The binder covers a surface of the chain-length determining protein where helices rich in aromatic and basic side chains meet two loop regions, one carrying a run of hydrophobic residues and the other a methionine beside an aspartate.

Target sequence: MNKEQIIADLNELFKQRKEFYAFFDAKIPKKEGLNIFDFEKLDDANLRDFHKLFHRYDYAIRKLLPRIYKAYDIDMDKDLSKDF

Starting binder, a 126-residue nanobody: QVQLVESGGGLVQPGGSLRLSCAASGFNFGLYAMNWVRQPPGKGLEWVSGISDSGNFATYADSVEGRFTIIRDNDKKMVYLQMTSLKTEDTAVYYCAKDIAFGPAGEDGPEFLDSEGQGTQVTVSS

The predicted pose of the binder on its target:
């Protein structure tokens, strides 16, 4: 798999990630005057659990990224889409 | 290229408040989680707080939870640390750091954090 294909796959991955966070942003209350999720105001225990699981999954994926960037000589600032 | 410029430190009494600022440039700020780390006198770096790339999820070290608030402004490329109820053990040089990801309570430690700035001194003394 060449560098250009990896860049395309990474951009698609980040696009999909953005859609997950758009869903959370629409459903999870925010702290007063801030853009920070307020899980204490959230009455939906399933959504709270889902966000926690997704955050752990997202963290695990993002920890792989430096290895991928090094392996394919990818520069996040130059090679990846700025639209996510 | 990457620049992180910390400011807002100073000398305060125990129980006091400070707000630290970090101005970021030279990279795609919105792609990175951002963190605060600190170095107490004669000690190594310790993780303080992190905030997701979107700014909607924040985590804190146990020692500062409830007292410190991290926020970011992606339009201005700024990260802030609002500190209240300061204690003498909070005395340290504070650095902001960019990160591809962050975990709860500095799960991967400061070694994964890319700290580029000079830091800002916070001194809590009676």
């Amino acid at each position: 798999m060449n560098k250009e294909q990896i860049i395309a796959d990474l951009n698609e991955l980040f696009k999909q990630r953005k859609e997950f966070y758009a869903f959370f942003d629409a459903k999870i209350p925010k702290k007063e005057g801030l853009n920070i999720f307020d899980f204490e105001k959230l009455d939906d225990a399933n959504l709270r659990d889902f966000h926690k699981l997704f955050h752990r999954y997202d963290y695990a994926i993002r920890k792989l990224l430096p290895r991928i960037y090094k392996a394919y000589d990818i520069d996040m600032d130059k090679d990846l889409s700025k639209d996510f | 290229q990457v620049q992180l410029v910390e400011s807002g430190g100073g000398l305060v009494q125990p129980g006091g408040s400070l707000r630290l600022s970090c101005a970021a440039s030279g990279f795609n700020f919105g792609l990175y989680a951002m963190n605060w780390v600190r170095q107490p006198p004669g000690k190594g770096l310790e993780w303080v707080s992190g905030i997701s790339d979107s700014g909607n999820f924040a985590t804190y070290a146990d020692s500062v939870e409830g007292r410190f608030t991290i926020i970011r402004d992606n339009d201005k490329k700024m990260v802030y640390l609002q500190m209240t109820s300061l204690k003498t053990e909070d005395t340290a040089v504070y650095y902001c750091a960019k990160d591809i990801a962050f975990g709860p309570a500095g799960e991967d430690g400061p070694e994964f954090l890319d700290s580029e700035g000079q830091g800002t001194q916070v001194t809590v003394s009676s």

All structures and binding outcomes here are computed, not measured. Numbering runs sequentially along each chain and follows no antibody scheme.

Initially, binder Asn28, Leu31 and Tyr32 meet the target loop around Met76 and Asp77. Binder Asp53 forms a salt bridge with target Arg17, and binder residues 100 to 102 lie along the helix bearing target Arg62. Each variant is compared with the parent sequence, the best design so far, and all mutations are in the binder.

Phe57Gly removes a ring that rests against target Phe39, His51 and His55. The resulting binder is predicted to be looser than the parent sequence. No reliable pose emerges, plausibly because glycine leaves this aromatic patch uncovered and makes the loop more flexible.

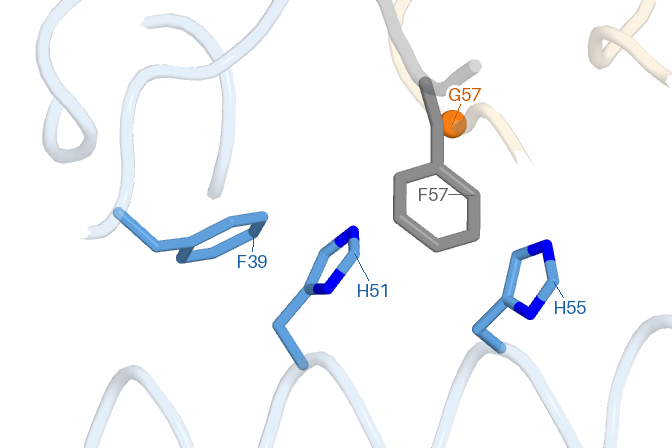
Phe57Gly beside target Phe39, His51 and His55, with the old side chain in gray, the new in orange and target residues in blue. Throughout, dashed lines are the polar contacts of just the one model drawn; the description keeps to bonds found in a majority of the models.

Gly55Pro replaces a residue that only grazes target Asn35 and Ile36. Predicted change in binding: essentially none. Proline stays just as peripheral, and new contacts elsewhere, including hydrogen bonds from binder Asn56 to target Asn35, bring no clear benefit. The parent sequence stands.

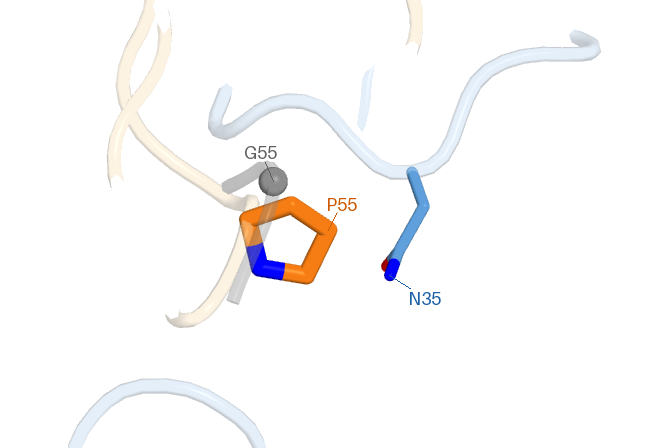
Gly55Pro beside target Asn35.

Asn56Lys alters a residue that leans on target Phe37 and shares a backbone hydrogen bond with it. Modeling suggests that the binder retains its affinity, and the mutation is not adopted. Lysine keeps both contacts and forms a salt bridge with target Asp25, but repulsion from nearby target Lys30 may cancel the gain.

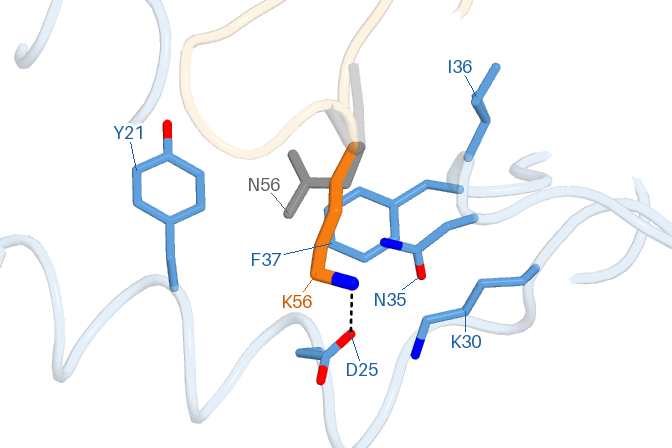
Asn56Lys with target Asp25, Lys30 and Phe37.

Asn56Asp + Phe57Trp + Glu107Arg changes the residue on target Phe37, the ring on target Phe39, His51 and His55, and a glutamate with no lasting contact. This variant is computed to bind more loosely than the parent sequence. It has no dependable pose. Aspartate might repel target Asp25, or tryptophan might be too large, but neither effect is isolated.

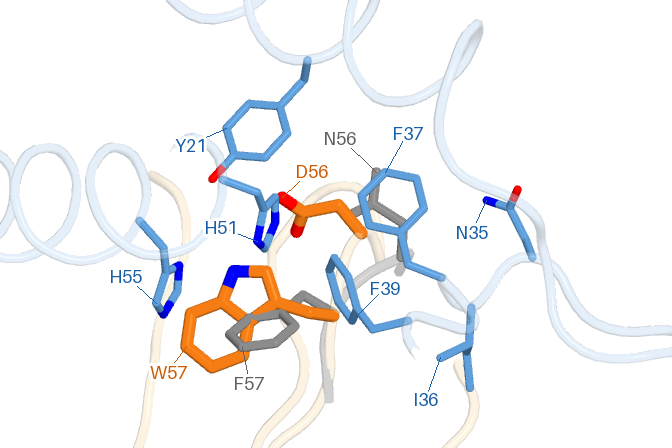
Asn56Asp + Phe57Trp laid onto the earlier design's pose, near target Phe37, Phe39, His51 and His55.

Ala101Asp puts a charge where a methyl group touches target Tyr59 and Arg62. Direction of predicted binding: level. Aspartate keeps only the Tyr59 contact and forms no salt bridge with the arginine, which may be why the charge earns nothing. Alanine stays.

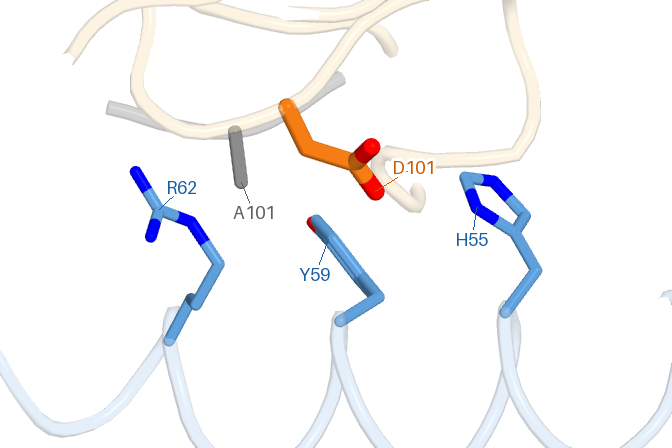
Ala101Asp with target His55, Tyr59 and Arg62.

Asn56Tyr places a ring at the position paired with target Phe37. Modeling suggests that the binder gains affinity, and this variant becomes the parent sequence. Tyrosine preserves the Phe37 contacts, spreads across target Tyr21, Asp25, Lys30 and Asn35, and hydrogen-bonds to Asp25. Its likely advantage over lysine is that it covers more surface and engages the acid without bringing a positive charge near Lys30.

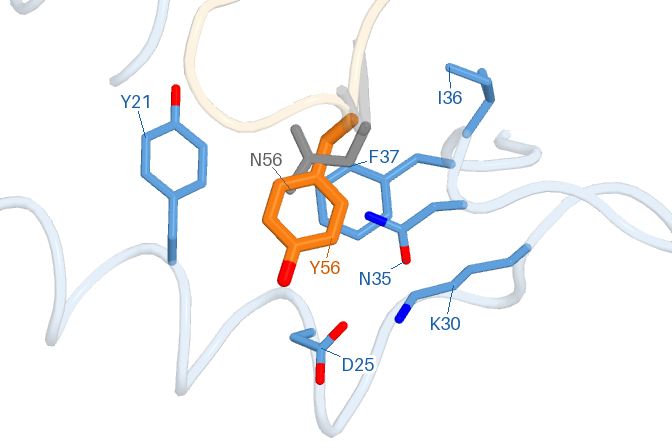
Asn56Tyr among target Tyr21, Asp25, Lys30, Asn35 and Phe37.

Ser52Tyr + Gly55Pro + Ile100Trp replaces a serine with no steady contact, the glycine near target Asn35, and an isoleucine that touches target Pro66 and Met76 while its backbone bonds to target Arg62. The result is a far looser predicted binder than the parent sequence. No pose is trustworthy, and crowding by the added bulk is only one possible cause.

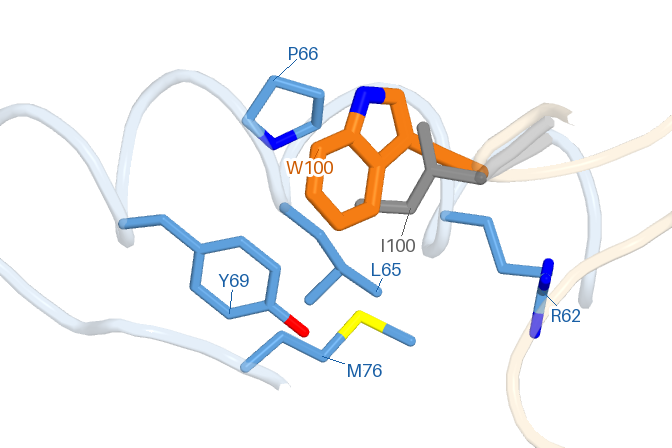
The Ile100Trp mutation of this variant, with target Arg62, Pro66 and Met76.

Gly55Trp puts the largest side chain where glycine skims target Asn35 and Ile36. Direction of predicted binding: downward. Tryptophan settles against Asn35, but binder Tyr56 loses target Tyr21, and binder Ile100 loses its hydrogen bond to target Arg62. The bulk probably nudges the binder away from more useful contacts.

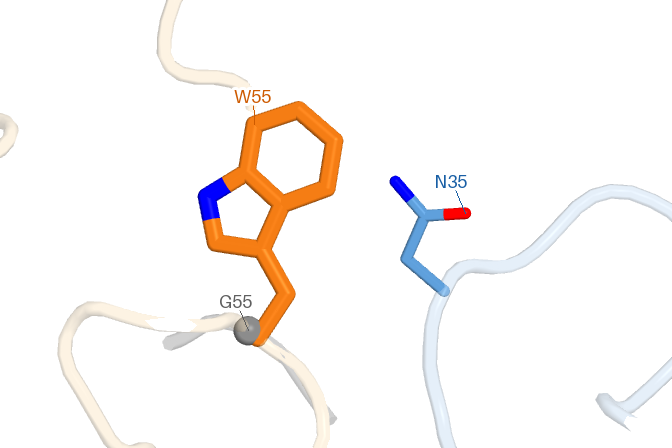
Gly55Trp beside target Asn35.

Ala101Pro stiffens the loop at a residue touching target Tyr59. In the model, affinity holds about steady, and the parent sequence is kept. Proline contacts target Met76 instead, while binder Ile100 lets go of target Arg62, Pro66 and Met76, suggesting an even trade.

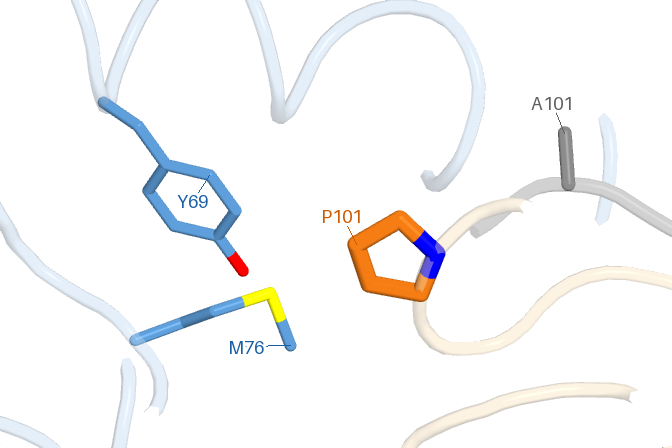
Ala101Pro near target Tyr69 and Met76, with the old binder laid onto the new pose.

Ile100Trp alone enlarges the residue that meets target Arg62, Pro66 and Met76. The variant is predicted to be about as tight as the parent sequence and is set aside. Tryptophan keeps the backbone bond to Arg62 and the Pro66 contact, but loses Met76. Since Gly55Pro is also neutral alone, albeit in the starting design, the failure of their triple variant likely reflects Ser52Tyr or the combination.

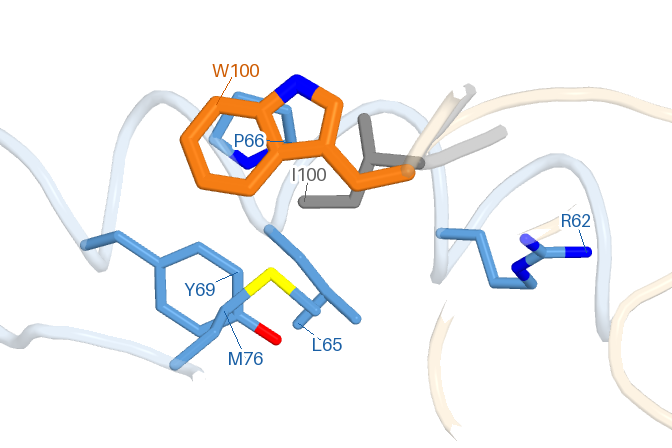
Ile100Trp with target Arg62, Pro66 and Met76.

Phe27Tyr + Gly55Thr + Phe57Ser changes a ring on target Asp77, the glycine near target Asn35, and the ring now against target Tyr21, Phe37, Phe39 and His51. Direction of predicted binding: sharply downward. No convincing pose remains. Loss of the ring at binder position 57 is a reasonable suspect given Phe57Gly, though the other mutations may contribute.

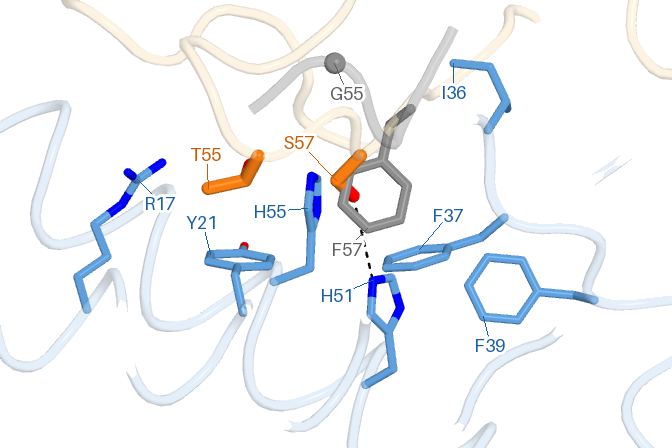
Gly55Thr + Phe57Ser near target Tyr21, Ile36, Phe37, Phe39 and His51.

Tyr32Arg replaces a tyrosine that lies on target Met76 and hydrogen-bonds to target Asp77. Modeling indicates a gain in affinity, and the mutation joins the parent sequence. Arginine keeps the Met76 contact and forms a salt bridge with Asp77, while binder Asn28 gains a hydrogen bond to the Met76 backbone. A long aliphatic stem with a positive tip seems well matched to a methionine beside an acid.

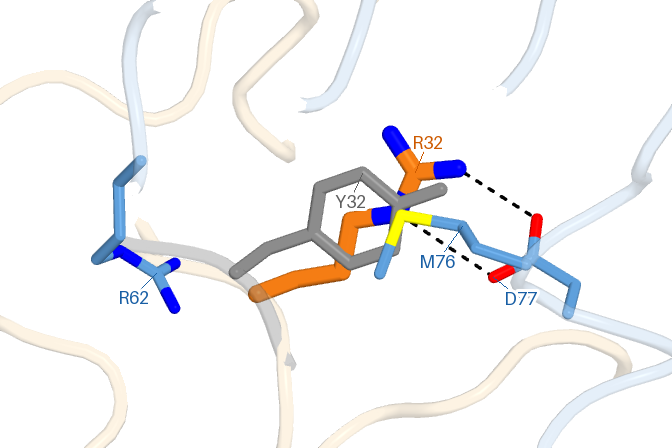
Tyr32Arg with target Arg62, Met76 and Asp77.

Ser54Thr + Phe57Tyr + Phe112Asp alters a serine brushing target Tyr21 and Asn35, the ring in the target's aromatic patch, and a phenylalanine without stable target contact. The resulting binder is predicted to be tighter and becomes the parent sequence. Binder Thr54 now rests on target Tyr21, and binder Tyr57 keeps the ring contacts while adding a hydrogen bond to target His51. Binder Asp112 remains unengaged, and a salt bridge from binder Asp53 to target Arg62 disappears. The added methyl and hydroxyl may both help, but the credit cannot be divided.

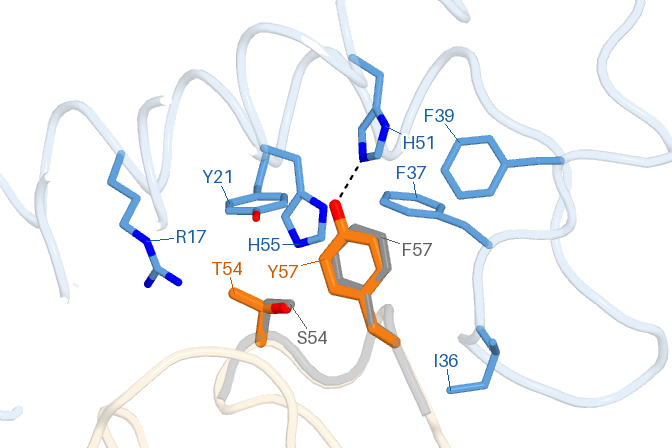
Ser54Thr + Phe57Tyr with target Tyr21, Phe37, Phe39, His51 and His55.

Tyr57Ile puts a branched aliphatic group in place of the ring spanning target Tyr21, Phe37, Phe39, His51 and His55. Direction of predicted binding: downward. Isoleucine reaches only Phe39, so hydrophobicity alone appears insufficient without the breadth of a ring.

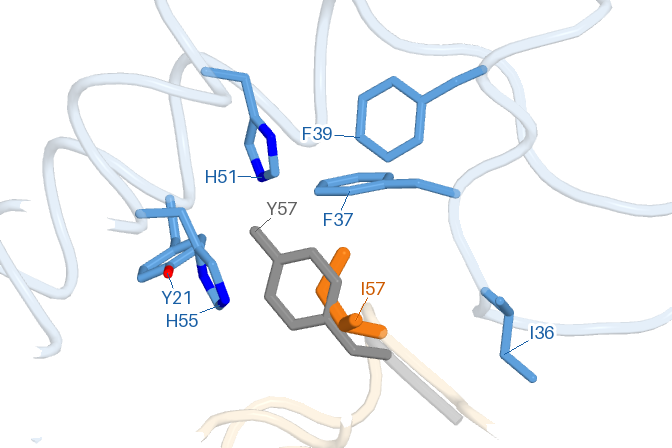
Tyr57Ile among target Tyr21, Phe37, Phe39, His51 and His55.

Tyr56Ile removes the neighboring tyrosine, which hydrogen-bonds to target Asp25 and Phe37 and covers target Tyr21, Lys30 and Asn35. Modeling suggests a large loss of affinity. The pose becomes uncertain. Because asparagine and lysine both hold the backbone bond here, branching close to the backbone may add to the cost of losing the ring.

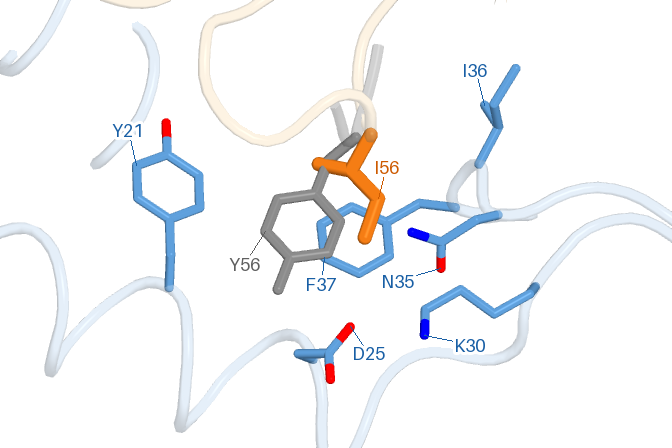
Tyr56Ile among target Tyr21, Asp25, Lys30 and Phe37.

Arg32Ile + Tyr56Gln + Pro104Asn replaces the salt-bridge partner of target Asp77, the ring beside target Asp25, and a proline on target His55. This binder is predicted to be far looser than the parent sequence. The pose shifts: binder Ile32 merely grazes target Arg62, and binder Asn104 meets target Tyr59. Binder Gln56 keeps its hydrogen bonds but loses target Tyr21 and Lys30. Several anchors probably weaken together.

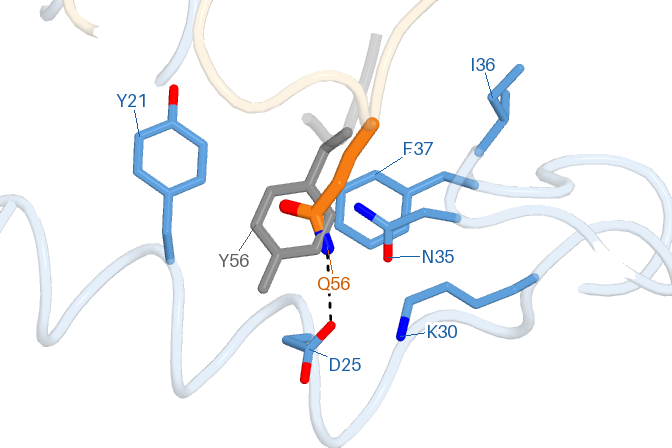
The Tyr56Gln mutation of this variant, with target Tyr21, Asp25, Lys30 and Phe37.

Arg32Tyr + Tyr56Phe + Tyr57Phe removes the charge facing target Asp77 and the hydroxyls facing target Asp25 and His51. Direction of predicted binding: downward. Most packing survives and binder Tyr32 hydrogen-bonds to Asp77, but the salt bridge and both hydroxyl bonds are gone. This suggests that the polar contacts matter as a group, without showing which matters most.

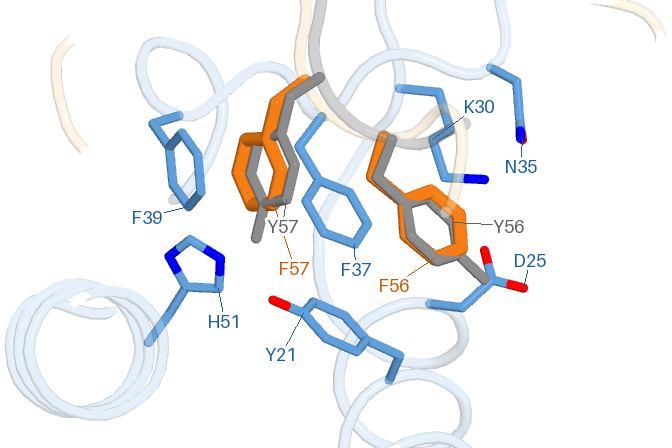
Tyr56Phe + Tyr57Phe with target Tyr21, Asp25, Phe37, Phe39 and His51.

The best design overall carries Tyr32Arg + Ser54Thr + Asn56Tyr + Phe57Tyr + Phe112Asp. It is predicted to bind far better than the starting design, and its interface is modeled with confidence.

Final sequence: QVQLVESGGGLVQPGGSLRLSCAASGFNFGLRAMNWVRQPPGKGLEWVSGISDTGYYATYADSVEGRFTIIRDNDKKMVYLQMTSLKTEDTAVYYCAKDIAFGPAGEDGPEDLDSEGQGTQVTVSS

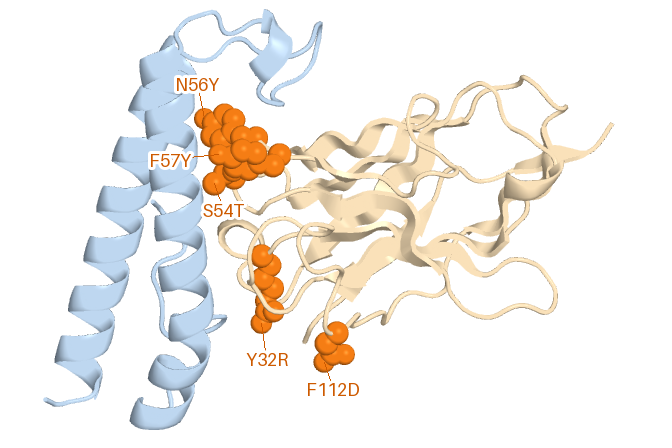
The final complex, with the target in pale blue, the binder in pale orange and the side chains that differ from the start as orange spheres.

For this target, the predictions favor adjacent aromatic residues at binder positions 56 and 57. Tyrosine at 56 combines broad packing with hydrogen bonds to target Asp25 and the Phe37 backbone. Position 57 needs a ring across target Phe39, His51 and His55, and tyrosine's hydroxyl may add to it. At binder position 32, they favor a long, positive side chain over target Met76 and Asp77. Binder Asn28 and Leu31 support that same target loop with hydrogen bonds and hydrophobic packing, while binder Asp53 and Thr54 meet target Arg17 and Tyr21.

The predictions disfavor small or aliphatic residues at binder position 57, isoleucine at 56, great bulk at 55, and stripping the polar tips from 32, 56 and 57 together. Bulk at 52 is suspect but never isolated. The single mutations tried at 100 and 101 bring no predicted gain, and neither does a salt bridge that places a positive charge beside target Lys30.